# Mutating a nanobody against a DUF1048 domain-containing protein

The target, a DUF1048 domain-containing protein from Actinomycetes: MRNPIEYIVGDLEAKKQWREYKTRVKALPSAYRTAYKGLERYATIFGPVDHSDSMMNMFGDLVDLMERAAVDGHPVRDVVGEDPTDFMESFIDAYRGNGKSFVEKERFKLADSLDRAVAEQESRSAGEGGRQ

The starting nanobody, numbered sequentially rather than by an antibody scheme: QVQLQESGGGLVQAGGSLRLSCAASERTLDIYTVGWFRQAPGREREFLAQINSFLGVIYYAESVKDRTTISRDNAKNTVYLEMNNLNADDTGIYFCAAGLQIGKVGAEYYRYWGQGTQVTVSS

Structure prediction before any mutation:
């Protein structure tokens, strides 16, 4: 049986996202890719399986984290730590609807969107008022 | 190579507030857990707060959570610590630190450290 994402994916856009995701995972440096397989299996079993969007969002963010840490030259141990189960549970908690990290993530997203709106407003005001 | 610089320390009146900044110069802080610690003379470093904006994880030490806020400005690659209702026990050197591990609060989990900024609370 394939992982829950393959089972849930039924439309062309979701299938494209899945293929792009798998390509990104295969492109990870060897040590990261090896660790990722174990983390992915754990998350498939214990992750937020109630909606395909939550699971795909989680996997997208997980591969983003690994790619960026690898680009910055960090060994995979620096990211995952000595307890990979604890790492994954901390990560998954941000995507569970009743998780403390999920609530804090949504609060952060709200604050970040307001900061961007303020920056746009300030950039527009500076452009409209600028004369040199 | 993450270089961190604290600013905003100095002399503060009891009952007042502080706002510290932690700016990074070589890498974006978005995937890092950024924490604030403090150290009073003769004491071990004490965890105050942490933020990981990639996952939206924020945690505060119980002793200060009712008067402390940690936040991040992505555009400035800067993390802030605000603390209200200061007293003499808040005097010390305040450090920001960055590490990749999520959900860990001990100082041993932070790989990069700023040099610290002195905060002195007077009556």

All structures and binding effects described here were computed, not measured.

## 1. V57I, I58L and L100Y

In the binder's CDR2, V57 and I58 grazed the target's S101 and E104, respectively, while L100 in CDR3 packed against H74, D78 and V79. The variant carrying V57I, I58L and L100Y scored below the starting design, which remained the template.

I57 brushed A94, L58 made no steady contact, and Y100 kept D78 and V79 but lost H74. The binder's I102 settled against S90. A tyrosine ring may fit the pocket at 100 less well than leucine, though any of the mutations could be responsible.

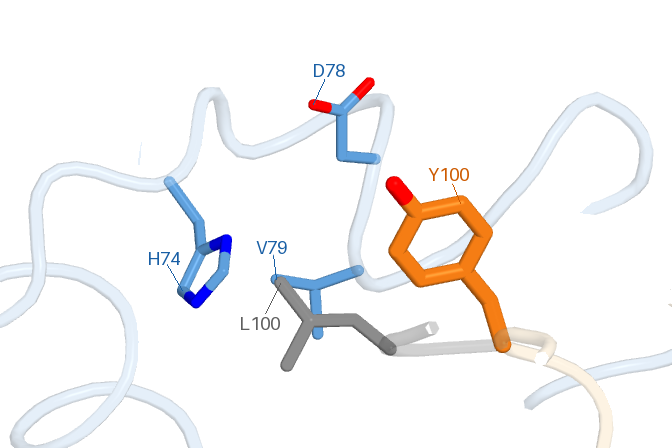
L100Y beside H74, D78 and V79, with the old side chain in gray, the new one in orange and target residues in blue. Dashes in these pictures mark polar contacts in a single prediction; the text follows the consensus of the predictions, so the two can differ.

## 2. S53H, L100T and I102L

This variant changed S53, which had no steady target contact, along with L100 and I102, the latter lightly touching the target's F87, S90 and F91. Predicted affinity decreased sharply, and the template stayed.

The model could not place the binder with confidence, so there were no new contacts to interpret. Threonine is shorter and more polar than leucine and might fill the space by V79 poorly, but its effect was not isolated.

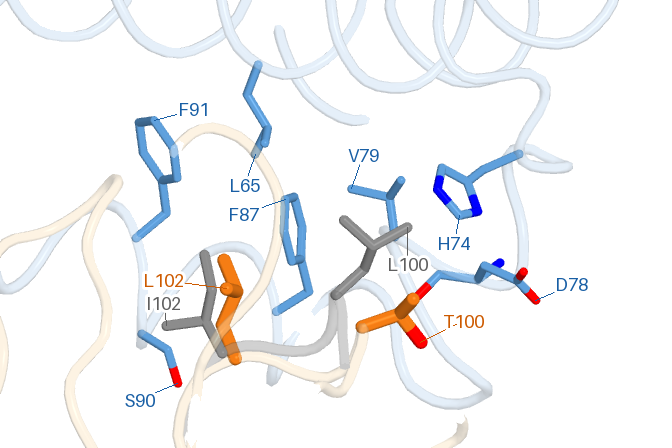
L100T and I102L laid onto the earlier pose, with target residues including H74, V79, F87 and F91.

## 3. G99T

G99, in CDR3, had no lasting contact with the target. With threonine there, the nanobody was expected to be a stronger binder, and it became the template.

T99 made no steady contact either. However, the binder's Q101 now packed on G81 and I102 on S90, while Y32 lost its hydrogen bond to D72. Threonine restricts the backbone more than glycine does, so it may have held the loop in a useful shape.

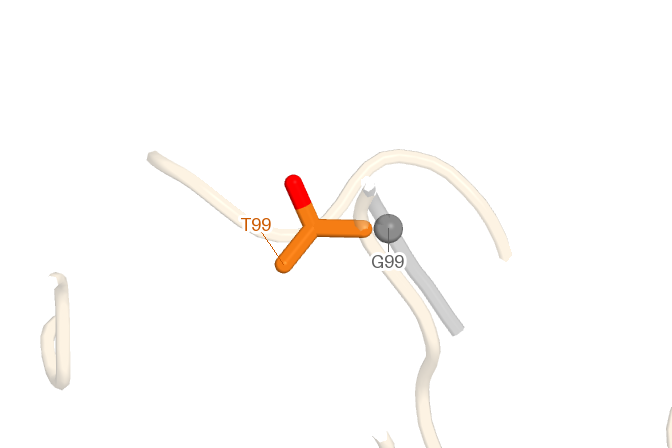
G99T, with no target residue close enough to be drawn.

## 4. S53N

S53, in CDR2, likewise sat clear of the target. The S53N variant scored above the template and replaced it.

N53 also stayed out of contact. Elsewhere, the binder's I31 gained packing against A69 and F54 against F91, while Y32 and Y112 stopped packing on H74. The benefit was probably indirect, perhaps a small adjustment in how neighboring F54 was presented.

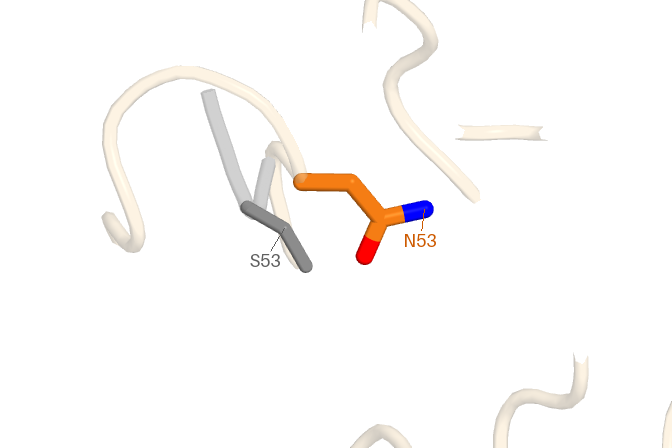
S53N with the old binder laid onto the new pose, and no target residue near enough to be drawn.

## 5. T28P, V57I and I102L

T28 in CDR1 had no steady contact, V57 skimmed the target's A94, and I102 rested on F87 and S90. Mutating them to proline, isoleucine and leucine left predicted affinity about the same, and the template was kept.

P28 remained off the target, I57 packed on A94, and L102 added F91. The extra hydrophobic contact brought no net gain, either because it mattered little or because another change offset it.

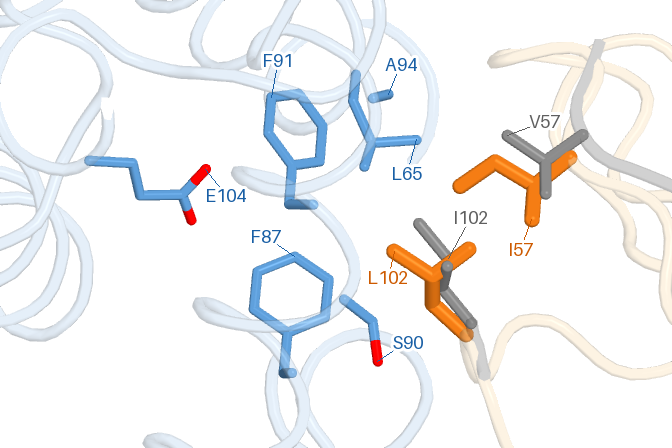
I102L and V57I, with target residues including F87, S90, F91 and A94.

## 6. L100K

Here the only mutation put lysine in place of L100, the binder's contact with H74, D78 and V79. The variant was expected to be a much weaker binder and was dropped.

No reliable binding pose emerged. Although the acidic D78 might seem a natural partner for lysine, the site probably needs a compact hydrophobic group against V79, and partly burying a charge there would be costly.

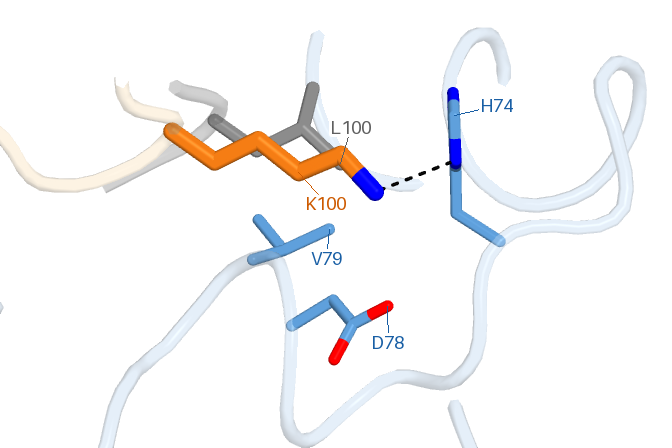
L100K with the target's H74, D78 and V79.

## 7. L55M, Y59F and I102Y

The binder's L55 lay against F91, A94 and Y95, Y59 had no steady contact, and I102 packed on F87 and S90. Together, L55M, Y59F and I102Y scored far below the template, which stayed in place.

M55 lost A94, F59 remained out of contact, and Y102 added F91. These modest differences do not explain so large a drop, though methionine may have matched the hydrophobic patch less closely than leucine.

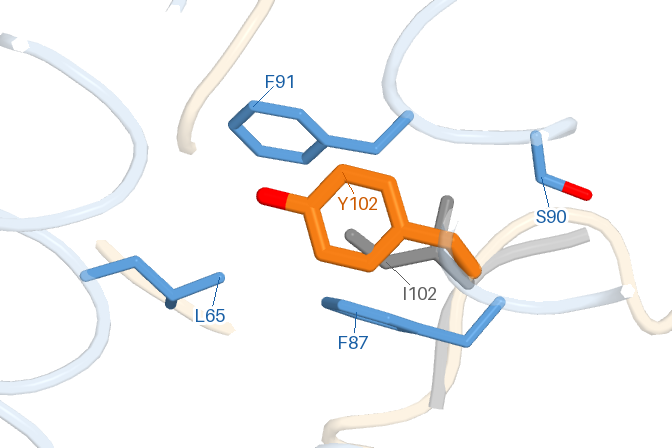
I102Y with the target's L65, F87, S90 and F91.

## 8. I31V, I102L and G103A

I31 in CDR1 packed on the target's L65, R68 and A69. In CDR3, I102 sat on F87 and S90, and G103 just reached S90. With I31V, I102L and G103A, predicted affinity decreased greatly, so none was kept.

The pose shifted. The shorter V31 lost A69, L102 traded S90 for F91, and A103 still only grazed S90. Since I102L had appeared without net harm in variant 5, suspicion fell on the other two mutations, but neither was tested alone.

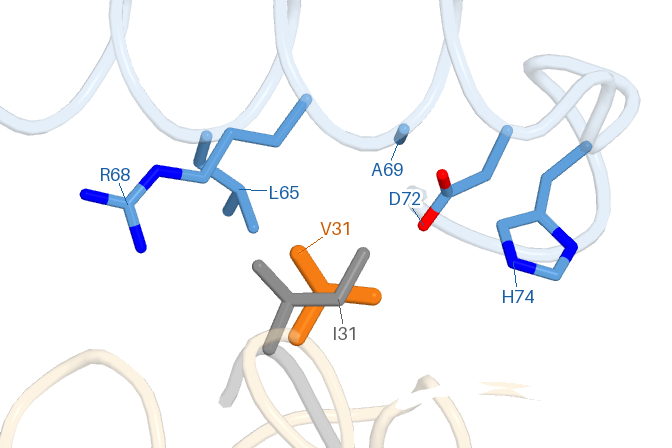
I31V with the target's L65, R68, A69, D72 and H74.

## 9. L55Y

L55, the CDR2 residue on F91, A94 and Y95, was changed to tyrosine. This variant scored far below the template and went no further.

Y55 reached the same target residues, but the binder moved. F54 lost F91, while Y112 gained packing and a hydrogen bond with H74. The larger ring probably could not occupy leucine's place without disturbing its neighbors, even on a patch that is itself aromatic.

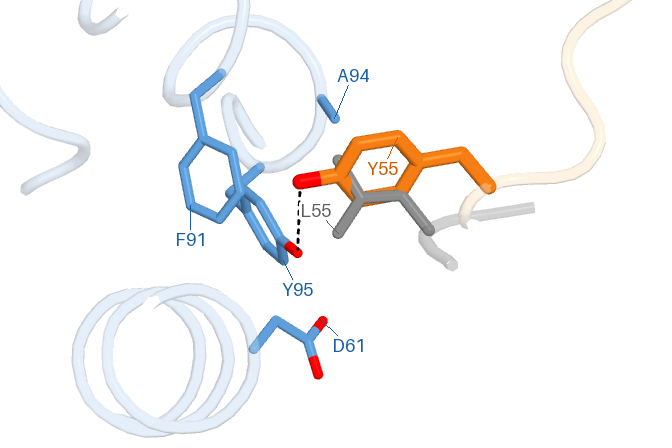
L55Y with the target's D61, F91, A94 and Y95.

## 10. G103Y

G103 made only a glancing contact with the target's S90. Tyrosine in its place was expected to give a weaker binder, and the template was retained.

Y103 packed on S90 and F91, and the binder's Q101 gained a hydrogen bond to the backbone of D78. However, the pose shifted and I102 lost F87. The rigid ring seems to have made its contacts at the expense of the existing fit.

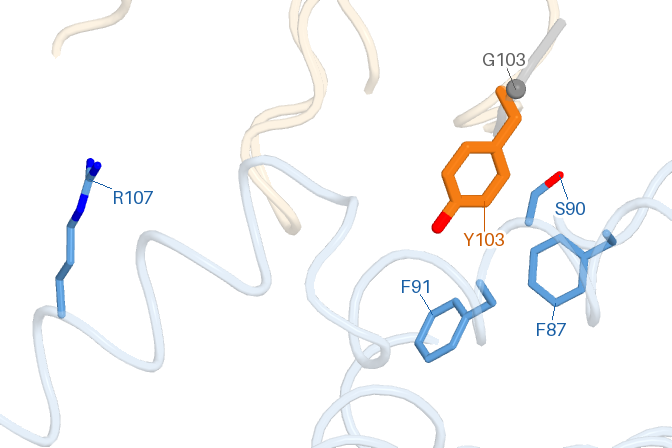
G103Y with the target's F87, S90, F91 and R107.

## 11. R27K, L55W and R111H

The binder's R27 packed on D72 and hydrogen-bonded to its backbone and to H74. L55 covered F91, A94 and Y95, and R111 formed a salt bridge with D78. Predicted affinity decreased steeply with R27K, L55W and R111H, leaving the template unchanged.

In a shifted pose, K27 held D72 but lost H74, W55 kept its packing and added a hydrogen bond to Y95, and H111 only brushed D78. Both the lost salt bridge and another bulky ring at 55 were plausible causes.

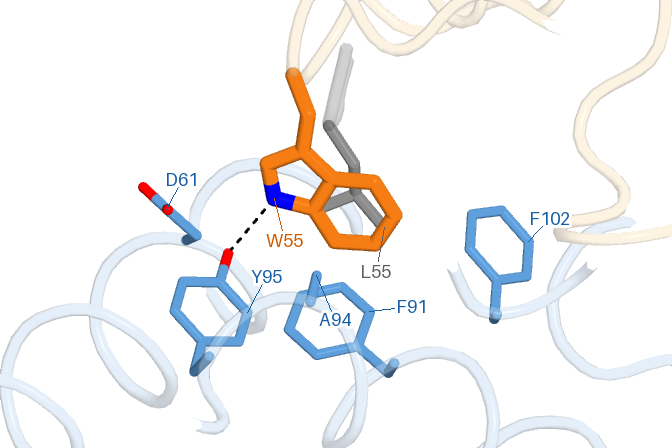
L55W with the target's D61, F91, A94, Y95 and F102.

## 12. V57T, V105T and R111K

In the binder, V57 lightly touched A94, V105 had no steady contact, and R111 paired with D78. With V57T, V105T and R111K, predicted affinity increased, and this variant became the template.

T57 packed on the target's S101, T105 stayed out of contact, and K111 preserved the salt bridge. The binder's framework residue R72 also gained packing against F108. Threonine's hydroxyl may suit the polar surroundings of S101, but the gain could not be assigned to one mutation.

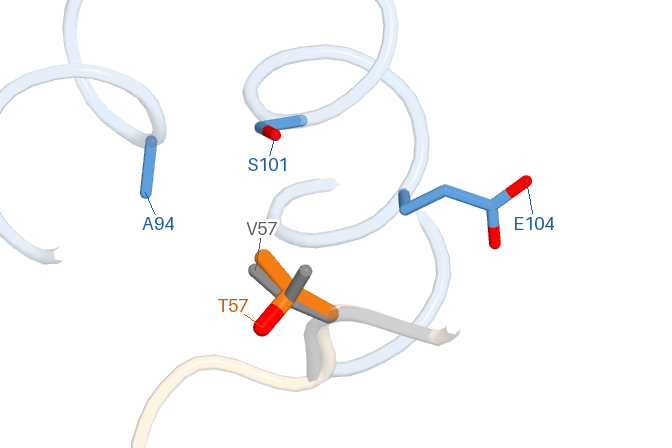
V57T with the target's A94, S101 and E104, the old binder laid onto the new pose.

## 13. N53M

N53, which had no steady hold on the target, was replaced by methionine. The variant scored about level with the template and was not adopted.

M53 made no steady contact either. The binder's T57 gained A94, but R72 lost F108, Q101 lost G81, and D30 came near the like-charged D72. These changes may have roughly canceled, and asparagine's particular chemistry was apparently not essential.

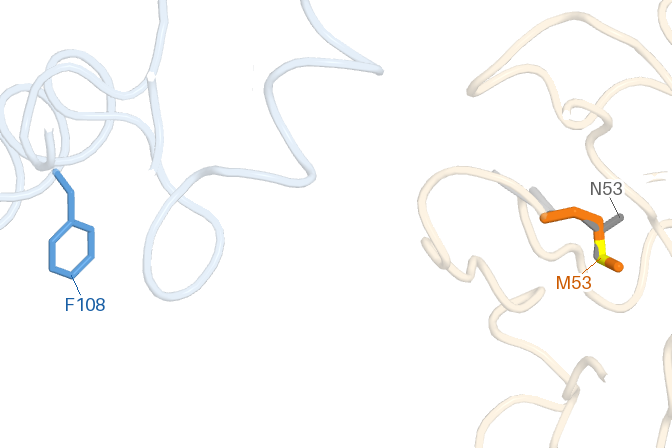
N53M with the target's F108.

## 14. F54L

F54 in CDR2 spanned the target's D61, D64, L65, R68 and F91. The leucine variant was expected to be a weaker binder, so phenylalanine stayed.

L54 lost D64 and R68, and the pose shifted. The binder's T57, R72 and Q101 lost their packing, although T28 gained a hydrogen bond to R68 and Y112 packed on H74. The broad ring probably bridged this surface in a way that leucine could not.

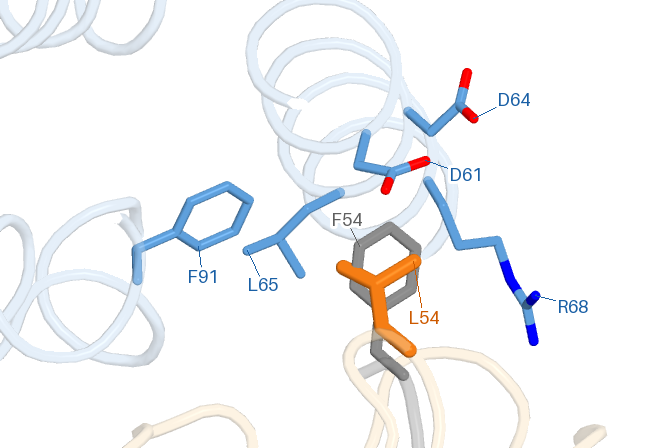
F54L with the target's D61, D64, L65, R68 and F91.

## 15. G103K

G103, at the margin of the target's S90, was mutated to lysine. Predicted affinity was essentially unchanged, and the template stood.

K103 grazed D86 and S90 without forming a salt bridge, and T57 lost its packing on the target's S101. Glycine was evidently not required here. A flexible lysine can probably turn toward solvent more easily than the tyrosine of variant 10.

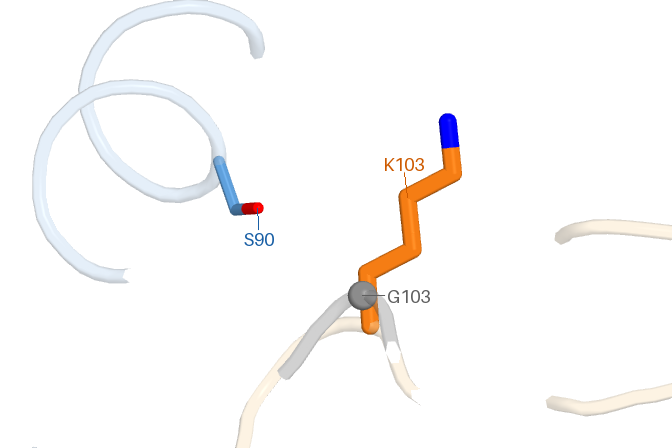
G103K with the target's S90.

## 16. L100F, Q101V and Y112V

In CDR3, L100 packed on H74, D78 and V79, Q101 lay on G81, and Y112 skimmed H74. The combination of L100F, Q101V and Y112V scored below the template and was set aside.

F100 kept leucine's partners, but neither valine held a contact. The binder lost the bond from Y32 to H74 and the salt bridge from K111 to D78, and D30 approached the like-charged D72. New packing of R27 on H74 and a backbone hydrogen bond from I102 to S90 apparently did not compensate. The mutations' separate effects were unclear.

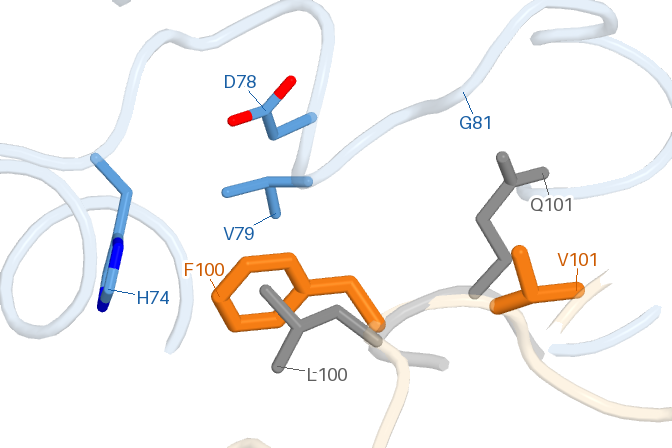
L100F and Q101V with the target's H74, D78, V79 and G81.

## 17. T57M

The binder's T57, which packed on the target's S101, became methionine. Predicted affinity decreased, and threonine was retained.

M57 only grazed S90 and S101. The binder's F54 lost R68, R72 lost F108 and Q101 lost G81, while Y112 gained packing on H74. A short, branched side chain probably sits more snugly here than a long, flexible one.

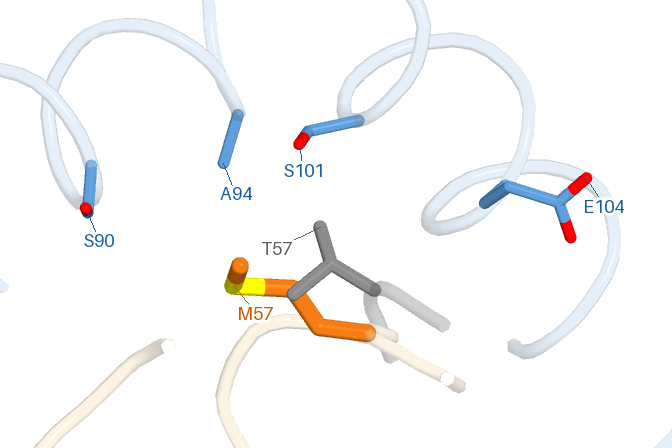
T57M with the target's S90, A94, S101 and E104.

## What this target wants from a binder

The best design was variant 12, carrying S53N, V57T, G99T, V105T and R111K. It had a confidently modeled interface and was expected to be a much stronger binder than the starting nanobody.

Its sequence: QVQLQESGGGLVQAGGSLRLSCAASERTLDIYTVGWFRQAPGREREFLAQINNFLGTIYYAESVKDRTTISRDNAKNTVYLEMNNLNADDTGIYFCAATLQIGKTGAEYYKYWGQGTQVTVSS

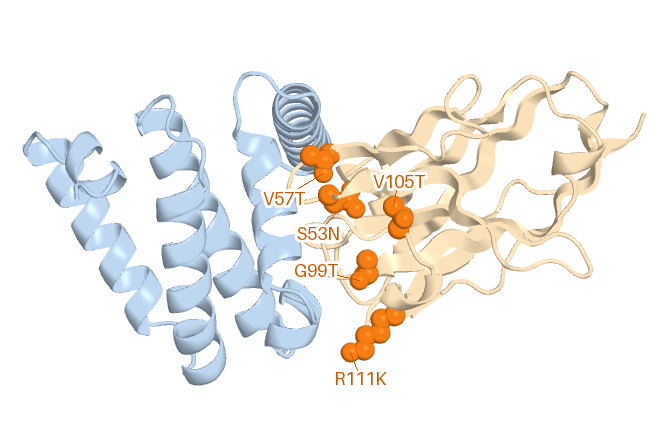
The final complex, with the target in pale blue, the binder in pale orange and side chains that differ from the start as orange spheres.

The predictions favored closely fitting hydrophobic side chains on the target's helices: phenylalanine at binder position 54 across D61, D64, L65, R68 and F91, leucine at 55 on F91, A94 and Y95, and leucine at 100 on H74, D78 and V79. I31 on L65, R68 and A69 and I102 on F87 added to this packing, though neither was mutated alone.

Around that core, the favored design matched the target's charges, with K104 on D86, lysine or arginine at 111 on D78, and D30 on R68. The binder's R27 and Y32 hydrogen-bonded to the backbone of D72 and to H74, respectively. The predictions also favored a short side chain such as threonine at 57, along with threonine at 99 and asparagine or methionine at 53, the last two positions apparently acting indirectly.

They disfavored lysine at 100, bulky rings at 55 or 103, leucine at 54 and methionine at 57. Added contacts tended not to help when the binder had to shift to make them.